# Minibinder mutations against Desulfovibrio vulgaris TsaE

The target is the tRNA threonylcarbamoyladenosine biosynthesis protein TsaE from Desulfovibrio vulgaris.

Target sequence: MRFHLPGPEDTVRLGRALAKALLQIDGLRVVLLAGTLGSGKTTMTRGLVAELPGGGMAEVSSPSFNICNLYPTTPPTAHFDLYRLEGNEPDDALLDLIDEGESIILIEWAEHLPEYALPPVWLRLAWHAAGEGRIVEAHGNGAPALVALDMVAAGVPDLVQP

Starting minibinder: SERERMLKMLDRMFDDLVRFITEENYEDANFVIGVAVNVIGYSREEIEDALEEHRPFLSDENFEILKRKVRAKLRERDEEERRR

Backbone model:
């Protein structure tokens, strides 16, 4: 599924729609983010976090040199950047959060995550440049992720590309 | 309108059900049916209409499988509502 995001306000709307889907659907907690720096991942994350209960107190930023940013939402949100992982084993804290299945987990540089660490259900969002704005290519693994994408598309139907 | 958006979402969910039933992925089909019936809570009429609209995309056997699963879930919901 593809979304066209003409400007940053549309990226925020995508984030809000995803937060609503995550609150309504059991079984999706892991969201994989792909794209270059400045692509729109942090903007989408701000929209997502702001829509969750408790999100008004969160300071959302890229976790570039930090392993994890924690946001005081309900459910809690953990924001990881695995750039520095490069062939090392992931931290037990990340693995425990994935296995627990309660926290929303946003993972940048997820290609560094070994396959055994991925849960059965996850959503991948990939940012690409467009003539105007951005294209987000969304791929869901497992039925909860596919239903969440359907909810997102219903929430922002004007952003959906054929 | 909001109703039109909700019906478009149901249609997309039934597109997924067509695929899951065709692939014999009954675990994922049951999950999607459960969301439509119990989490979102579409009416029996809305669900039955979506089922019939997707009839052309299924073999006779696979349509009967989907129809049975959908109607079983709807009956379970009706029974729970009567107990309350």
């Amino acid at each position: 599924m593809r979304f066209h995001l003409p400007g940053p306000e549309d990226t925020v709307r995508l984030g809000r729609a995803l937060a609503k889907a995550l609150l309504q659907i059991d079984g999706l907690r892991v969201v994989l983010l792909a794209g270059t720096l400045g692509s729109g991942k942090t903007t989408m994350t701000r929209g997502l976090v702001a829509e969750l209960p408790g999100g008004g107190m969160a300071e959302v930023s890229s976790p570039s040199f930090n392993i994890c940013n924690l946001y005081p939402t309900t459910p809690p949100t953990a924001h990881f950047d695995l750039y520095r992982l490069e062939g090392n084993e992931p931290d037990d804290a990340l693995l425990d959060l994935i296995d627990e299945g309660e926290s929303i987990i946003l993972i940048e540089w997820a290609e560094h995550l070994p396959e055994y660490a991925l849960p059965p259900v996850w959503l991948r969002l990939a940012w690409h440049a467009a003539g105007e704005g951005r294209i987000v290519e969304a791929h869901g693994n497992g039925a909860p992720a596919l239903v969440a994408l359907d909810m997102v598309a219903a929430g922002v139907p004007d952003l959906v590309q054929p | 309108s909001e109703r039109e958006r909700m019906l478009k979402m149901l249609d997309r969910m039934f597109d997924d059900l067509v695929r899951f039933i065709t692939e014999e992925n009954y675990e994922d089909a049951n999950f999607v049916i459960g969301v439509a019936v119990n989490v979102i809570g579409y009416s029996r009429e809305e669900i039955e209409d979506a089922l019939e609209e997707h009839r052309p995309f299924l073999s006779d056997e696979n349509f009967e499988i989907l129809k049975r699963k959908v109607r079983a879930k709807l009956r379970e919901r009706d029974e729970e509502e009567r107990r309350r």

All structures and binding effects described here are computed predictions, and none has been measured.

## Hydrophobic contacts along helices 1 and 2

Trial 1 combines R12H in the binder's helix 1 with F31L in helix 2, and the pair underperforms the starting design in silico. In that parent, Arg12 lies against the target's Asp150, while Phe31 covers the target's Ala143 and Pro144. Both replacements have less reach, which may loosen these contacts. The variant cannot be placed reliably on the target, however, and this trial cannot separate the two effects.

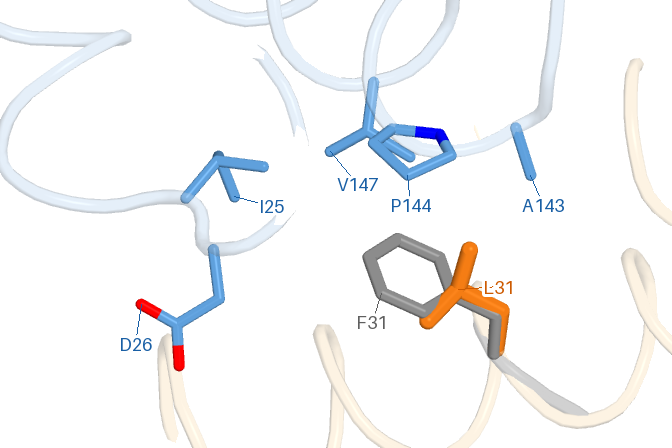
F31L, overlaid on the parent's pose, with the old side chain gray, the new one orange and the target's Ile25, Ala143, Pro144 and Val147 blue. The close-ups each come from a single predicted structure, whose polar contacts are dashed; the discussion ignores those that don't recur across predictions.

Trial 2 makes F20T in helix 1, which is predicted to bind more weakly. The parent's Phe20 rests on the target's Ala143 and Leu146. Threonine is smaller and partly polar, so it probably covers this greasy surface less well, though the variant's position is too uncertain to confirm that.

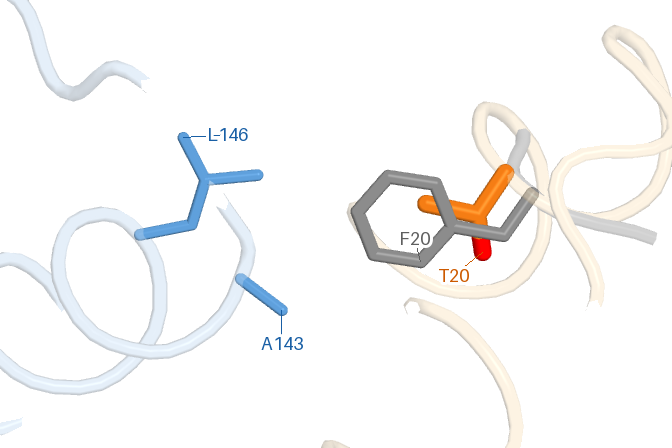
F20T beside the target's Ala143 and Leu146.

In trial 3, R12L and V35R together are disfavored by the calculation. Leucine removes the binder's positive charge beside the target's Asp150. Arginine puts a long, charged side chain where Val35, in helix 2, meets the target's nonpolar Ile25 and Val147. Either could be costly, and no dependable model of the complex emerges to distinguish them.

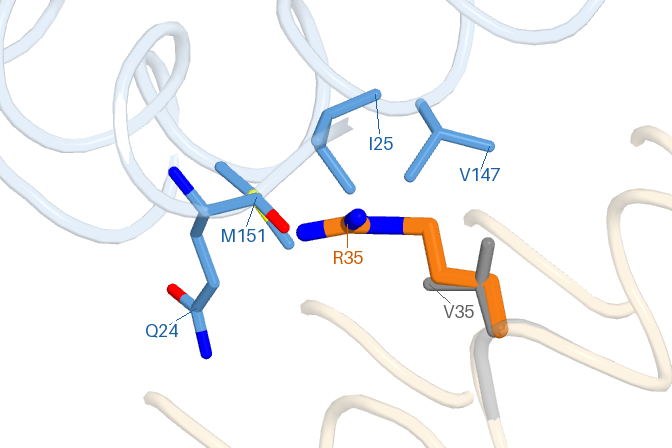
V35R, superimposed on the parent's pose, near the target's Gln24, Ile25, Val147 and Met151.

Trial 4, I40L, comes out about level with the parent and is not kept. Ile40, in the binder's helix 2, touches the target's Met151. Leucine has the same size and a similarly nonpolar character, which may explain the tie, but its contacts are unclear because the docking is uncertain.

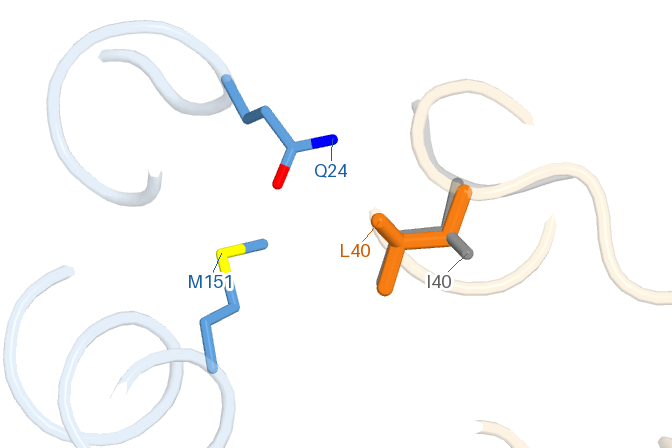
I40L with the target's Gln24 and Met151.

Trial 5 tries F20G, and the variant is inferior by the score. Glycine removes the whole side chain that lies on the target's Ala143 and Leu146, and it also tends to destabilize helices. The binding geometry is again unresolved, but taken with F20T, the result suggests that binder position 20 needs nonpolar bulk.

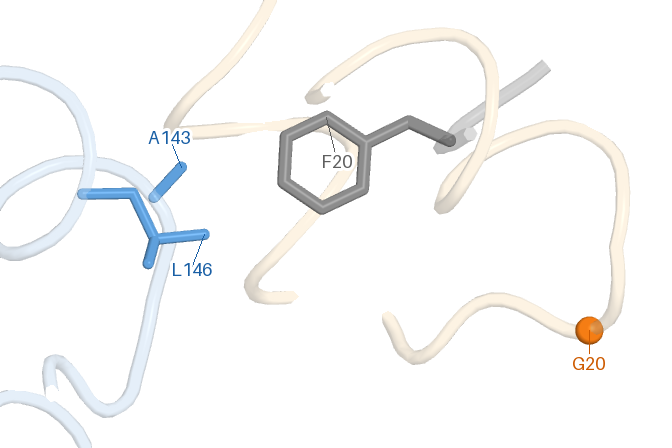
F20G, laid onto the parent's pose, by the target's Ala143 and Leu146.

Trial 6 applies F31L alone, and it underperforms in silico. This mutation is therefore unfavorable even without R12H, whose own effect remains unknown. There is no trustworthy placement for the variant, but a reasonable inference is that leucine cannot match the broad ring of the binder's Phe31 over the target's Ala143 and Pro144.

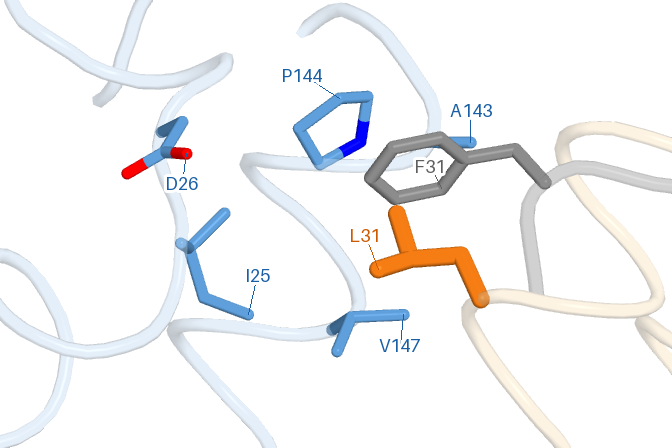
F31L among the target's Ile25, Ala143, Pro144 and Val147.

Trial 7 introduces M13F in helix 1. It is predicted to bind more tightly and becomes the parent. Where Met13 only grazes the target's Val147 and Asp150, Phe13 sits firmly against both, and the binder's Phe31 now reaches Val147 too. A rigid, nonpolar ring seems to fill space that the flexible methionine leaves open.

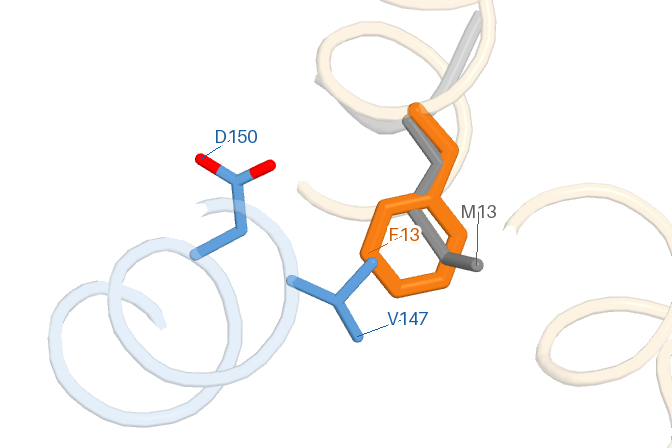
M13F next to the target's Val147 and Asp150.

## The start of helix 1 and the ring on helix 2

With R5A, trial 8 outperforms the parent in silico by a wide margin, and the mutation is carried forward. The binder's Arg5 leans on the target's Pro157, whereas Ala5 just brushes the target's Ala154. The contacts alone do not explain such a gain. Possibly a small, helix-friendly residue lets this end of the binder settle without having to accommodate a long, charged side chain.

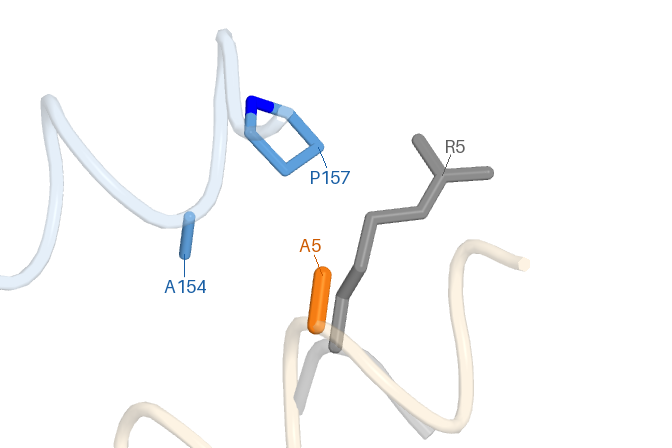
R5A near the target's Ala154 and Pro157.

Trial 9 pairs A5P with F31L and is strongly disfavored by the calculation. The binder's Pro5 gains contact with the target's Pro157, but proline lacks a backbone NH and may distort helix 1. Leu31 keeps the target's Ala143 and Pro144 while losing Val147, as might be expected of a smaller side chain. Since F31L is already unfavorable alone, the proline's share of the drop is uncertain.

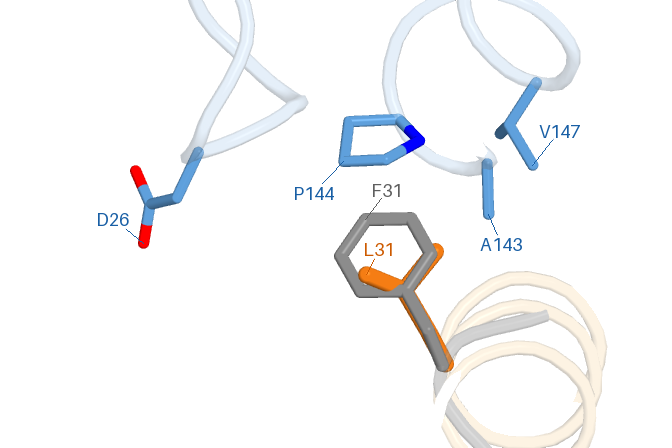
F31L with the target's Asp26, Ala143, Pro144 and Val147.

## Around the target's Asp150 and Gln24

Trial 10 makes K8T and D16H, both in helix 1. The variant is far superior by the score and becomes the parent with both mutations. Binder position 8 has no lasting target contact as either lysine or threonine. The parent's Asp16, by contrast, holds a negative charge close to the target's Asp150. His16 removes that repulsion, forms a hydrogen bond with Asp150 and lies against the target's Leu146.

On helix 2, the binder's Phe31 exchanges the target's Val147 for Ile25, while the binder's Val32 picks up Val147. D16H offers the more obvious chemical explanation for the gain, but neither mutation is tested alone, so the credit belongs to the pair.

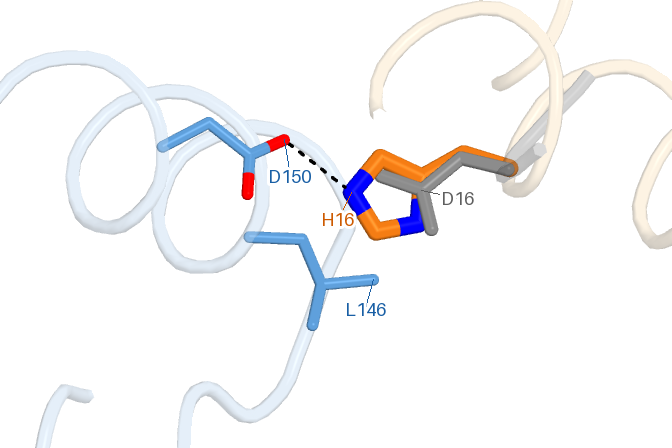
D16H beside the target's Leu146 and Asp150.

Trial 11, V39N in helix 2, leaves predicted binding essentially unchanged, so the parent stays. The binder's Val39 makes only glancing contact with the target's Gln24. Asn39 hydrogen-bonds with that residue, with backbone atoms taking part, and touches the target's Ile25, but the binder's Phe31 loses Ile25. The gain and loss may cancel, and new hydrogen bonds often add little when they merely replace bonds to water.

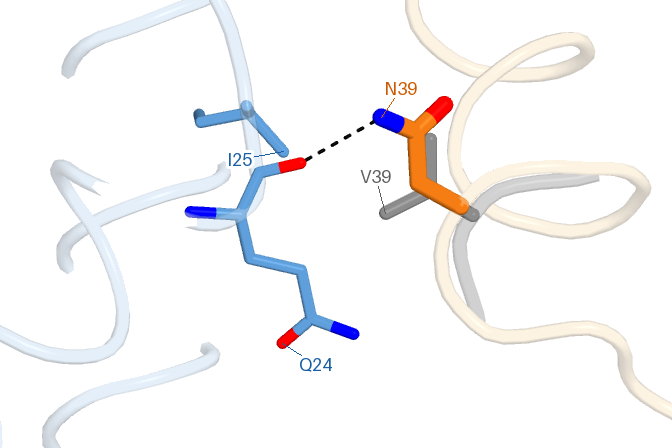
V39N by the target's Gln24 and Ile25.

In trial 12, F13H is predicted to bind more weakly. The binder's His13 still meets the target's Val147 and Asp150, but its smaller, more polar ring is probably a poorer partner for valine. The binder's Ile40 also loses the target's Met151, so the effect appears to extend to helix 2.

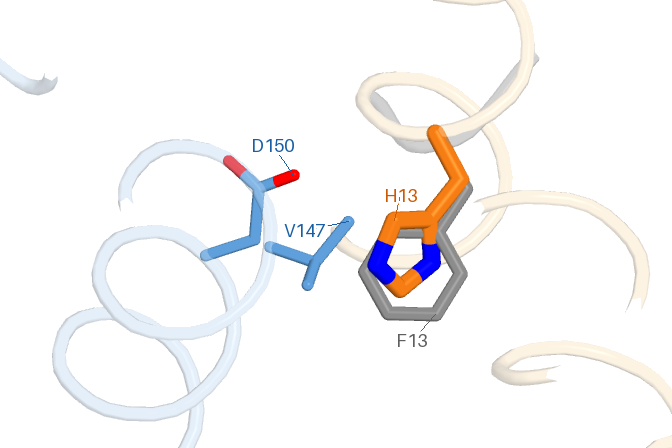
F13H against the target's Val147 and Asp150.

Trial 13 tests H16R, which is inferior to the parent by the score. The binder's Arg16 keeps the contact with the target's Leu146 and replaces the hydrogen bond to Asp150 with a salt bridge, while the binder's Phe31 regains the target's Val147. These contacts look attractive and do not account for the loss. Perhaps immobilizing a flexible arginine and stripping away its water costs more than the charge pairing returns.

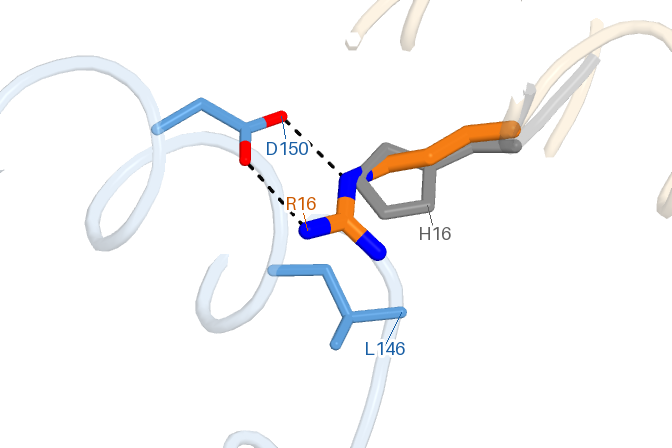
H16R with the target's Leu146 and Asp150.

## The patch around the target's Met151 and Val147

Trial 14 combines M9R in helix 1 with I40D in helix 2, and the pair underperforms badly in silico. In the parent, Met9 spans the target's Asp150, Met151 and Ala154, and Ile40 also contacts Met151. Both mutations put a charge beside this methionine, which plausibly spoils a largely hydrophobic patch. The model finds no convincing arrangement for the complex, and neither mutation can be singled out.

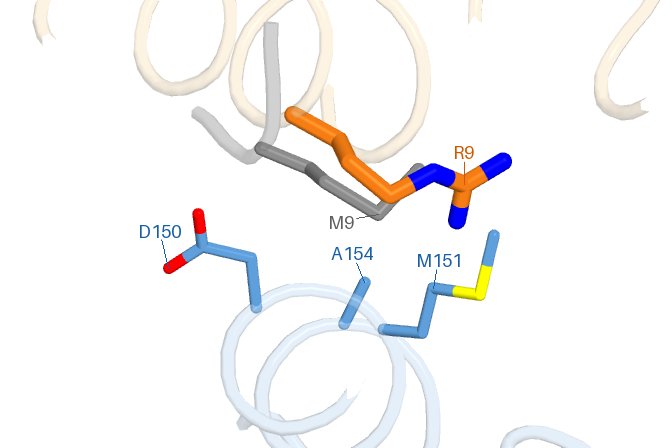
M9R near the target's Asp150, Met151 and Ala154.

Trial 15 brings together F13Y and F31V, and the variant is predicted to bind much more weakly. The binder's Tyr13 retains the contacts with the target's Val147 and Asp150 and adds a hydrogen bond to the Val147 backbone. The binder's Val31 still touches the target's Ala143 and Pro144 but no longer reaches Ile25. Lost bulk at position 31 would fit the F31L result, although a cost from burying the tyrosine hydroxyl cannot be excluded.

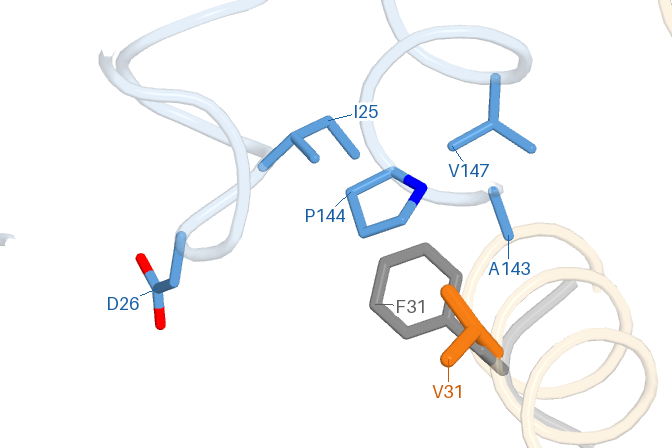
F31V among the target's Ile25, Ala143, Pro144 and Val147.

## The resulting interface

The best design overall comes from trial 10 and carries R5A, K8T, M13F and D16H. It is far superior to the starting design by the score, and its interface is modelled with confidence.

Final sequence: SEREAMLTMLDRFFDHLVRFITEENYEDANFVIGVAVNVIGYSREEIEDALEEHRPFLSDENFEILKRKVRAKLRERDEEERRR

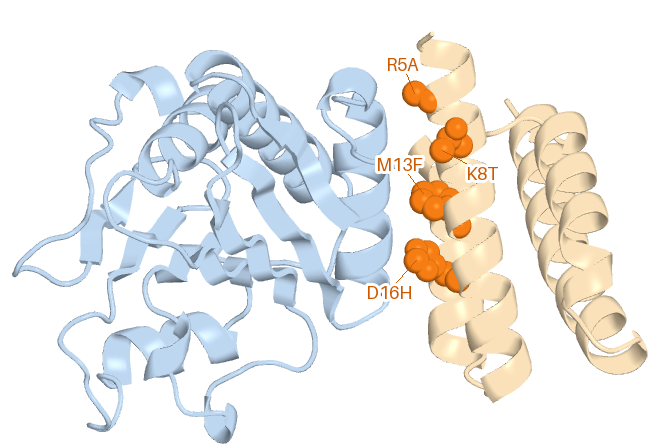
The whole final complex, with the target pale blue, the binder pale orange and the side chains that differ from the start as orange spheres.

The predictions favor a binder that covers the target's helical stretch from Ala143 to Ala154, plus nearby Ile25, with mostly nonpolar side chains. Phenylalanine is the preferred residue among those tried at three binder positions: 13, against Val147 and Asp150; 20, against Ala143; and 31, across Ile25, Ala143 and Pro144. The binder's Met9, Val32, Val35 and Ile40 complete the packing around the target's Val147 and Met151, and leucine appears tolerable at 40.

Beside the target's Asp150, the calculations prefer histidine to arginine at binder position 16, and the original aspartate there brings a like charge close. The binder's Arg12 stays in contact with Asp150 and, in the final model, the target's Met1, though its importance is never isolated. At binder position 5, they favor a small alanine, which rests on the target's Pro157 in that model.

The predictions argue against shrinking the three phenylalanines and, less firmly because those mutations come in pairs, against charges at binder positions 9, 35 and 40 or proline at 5. An added hydrogen bond or salt bridge is not enough by itself to improve predicted binding on this surface.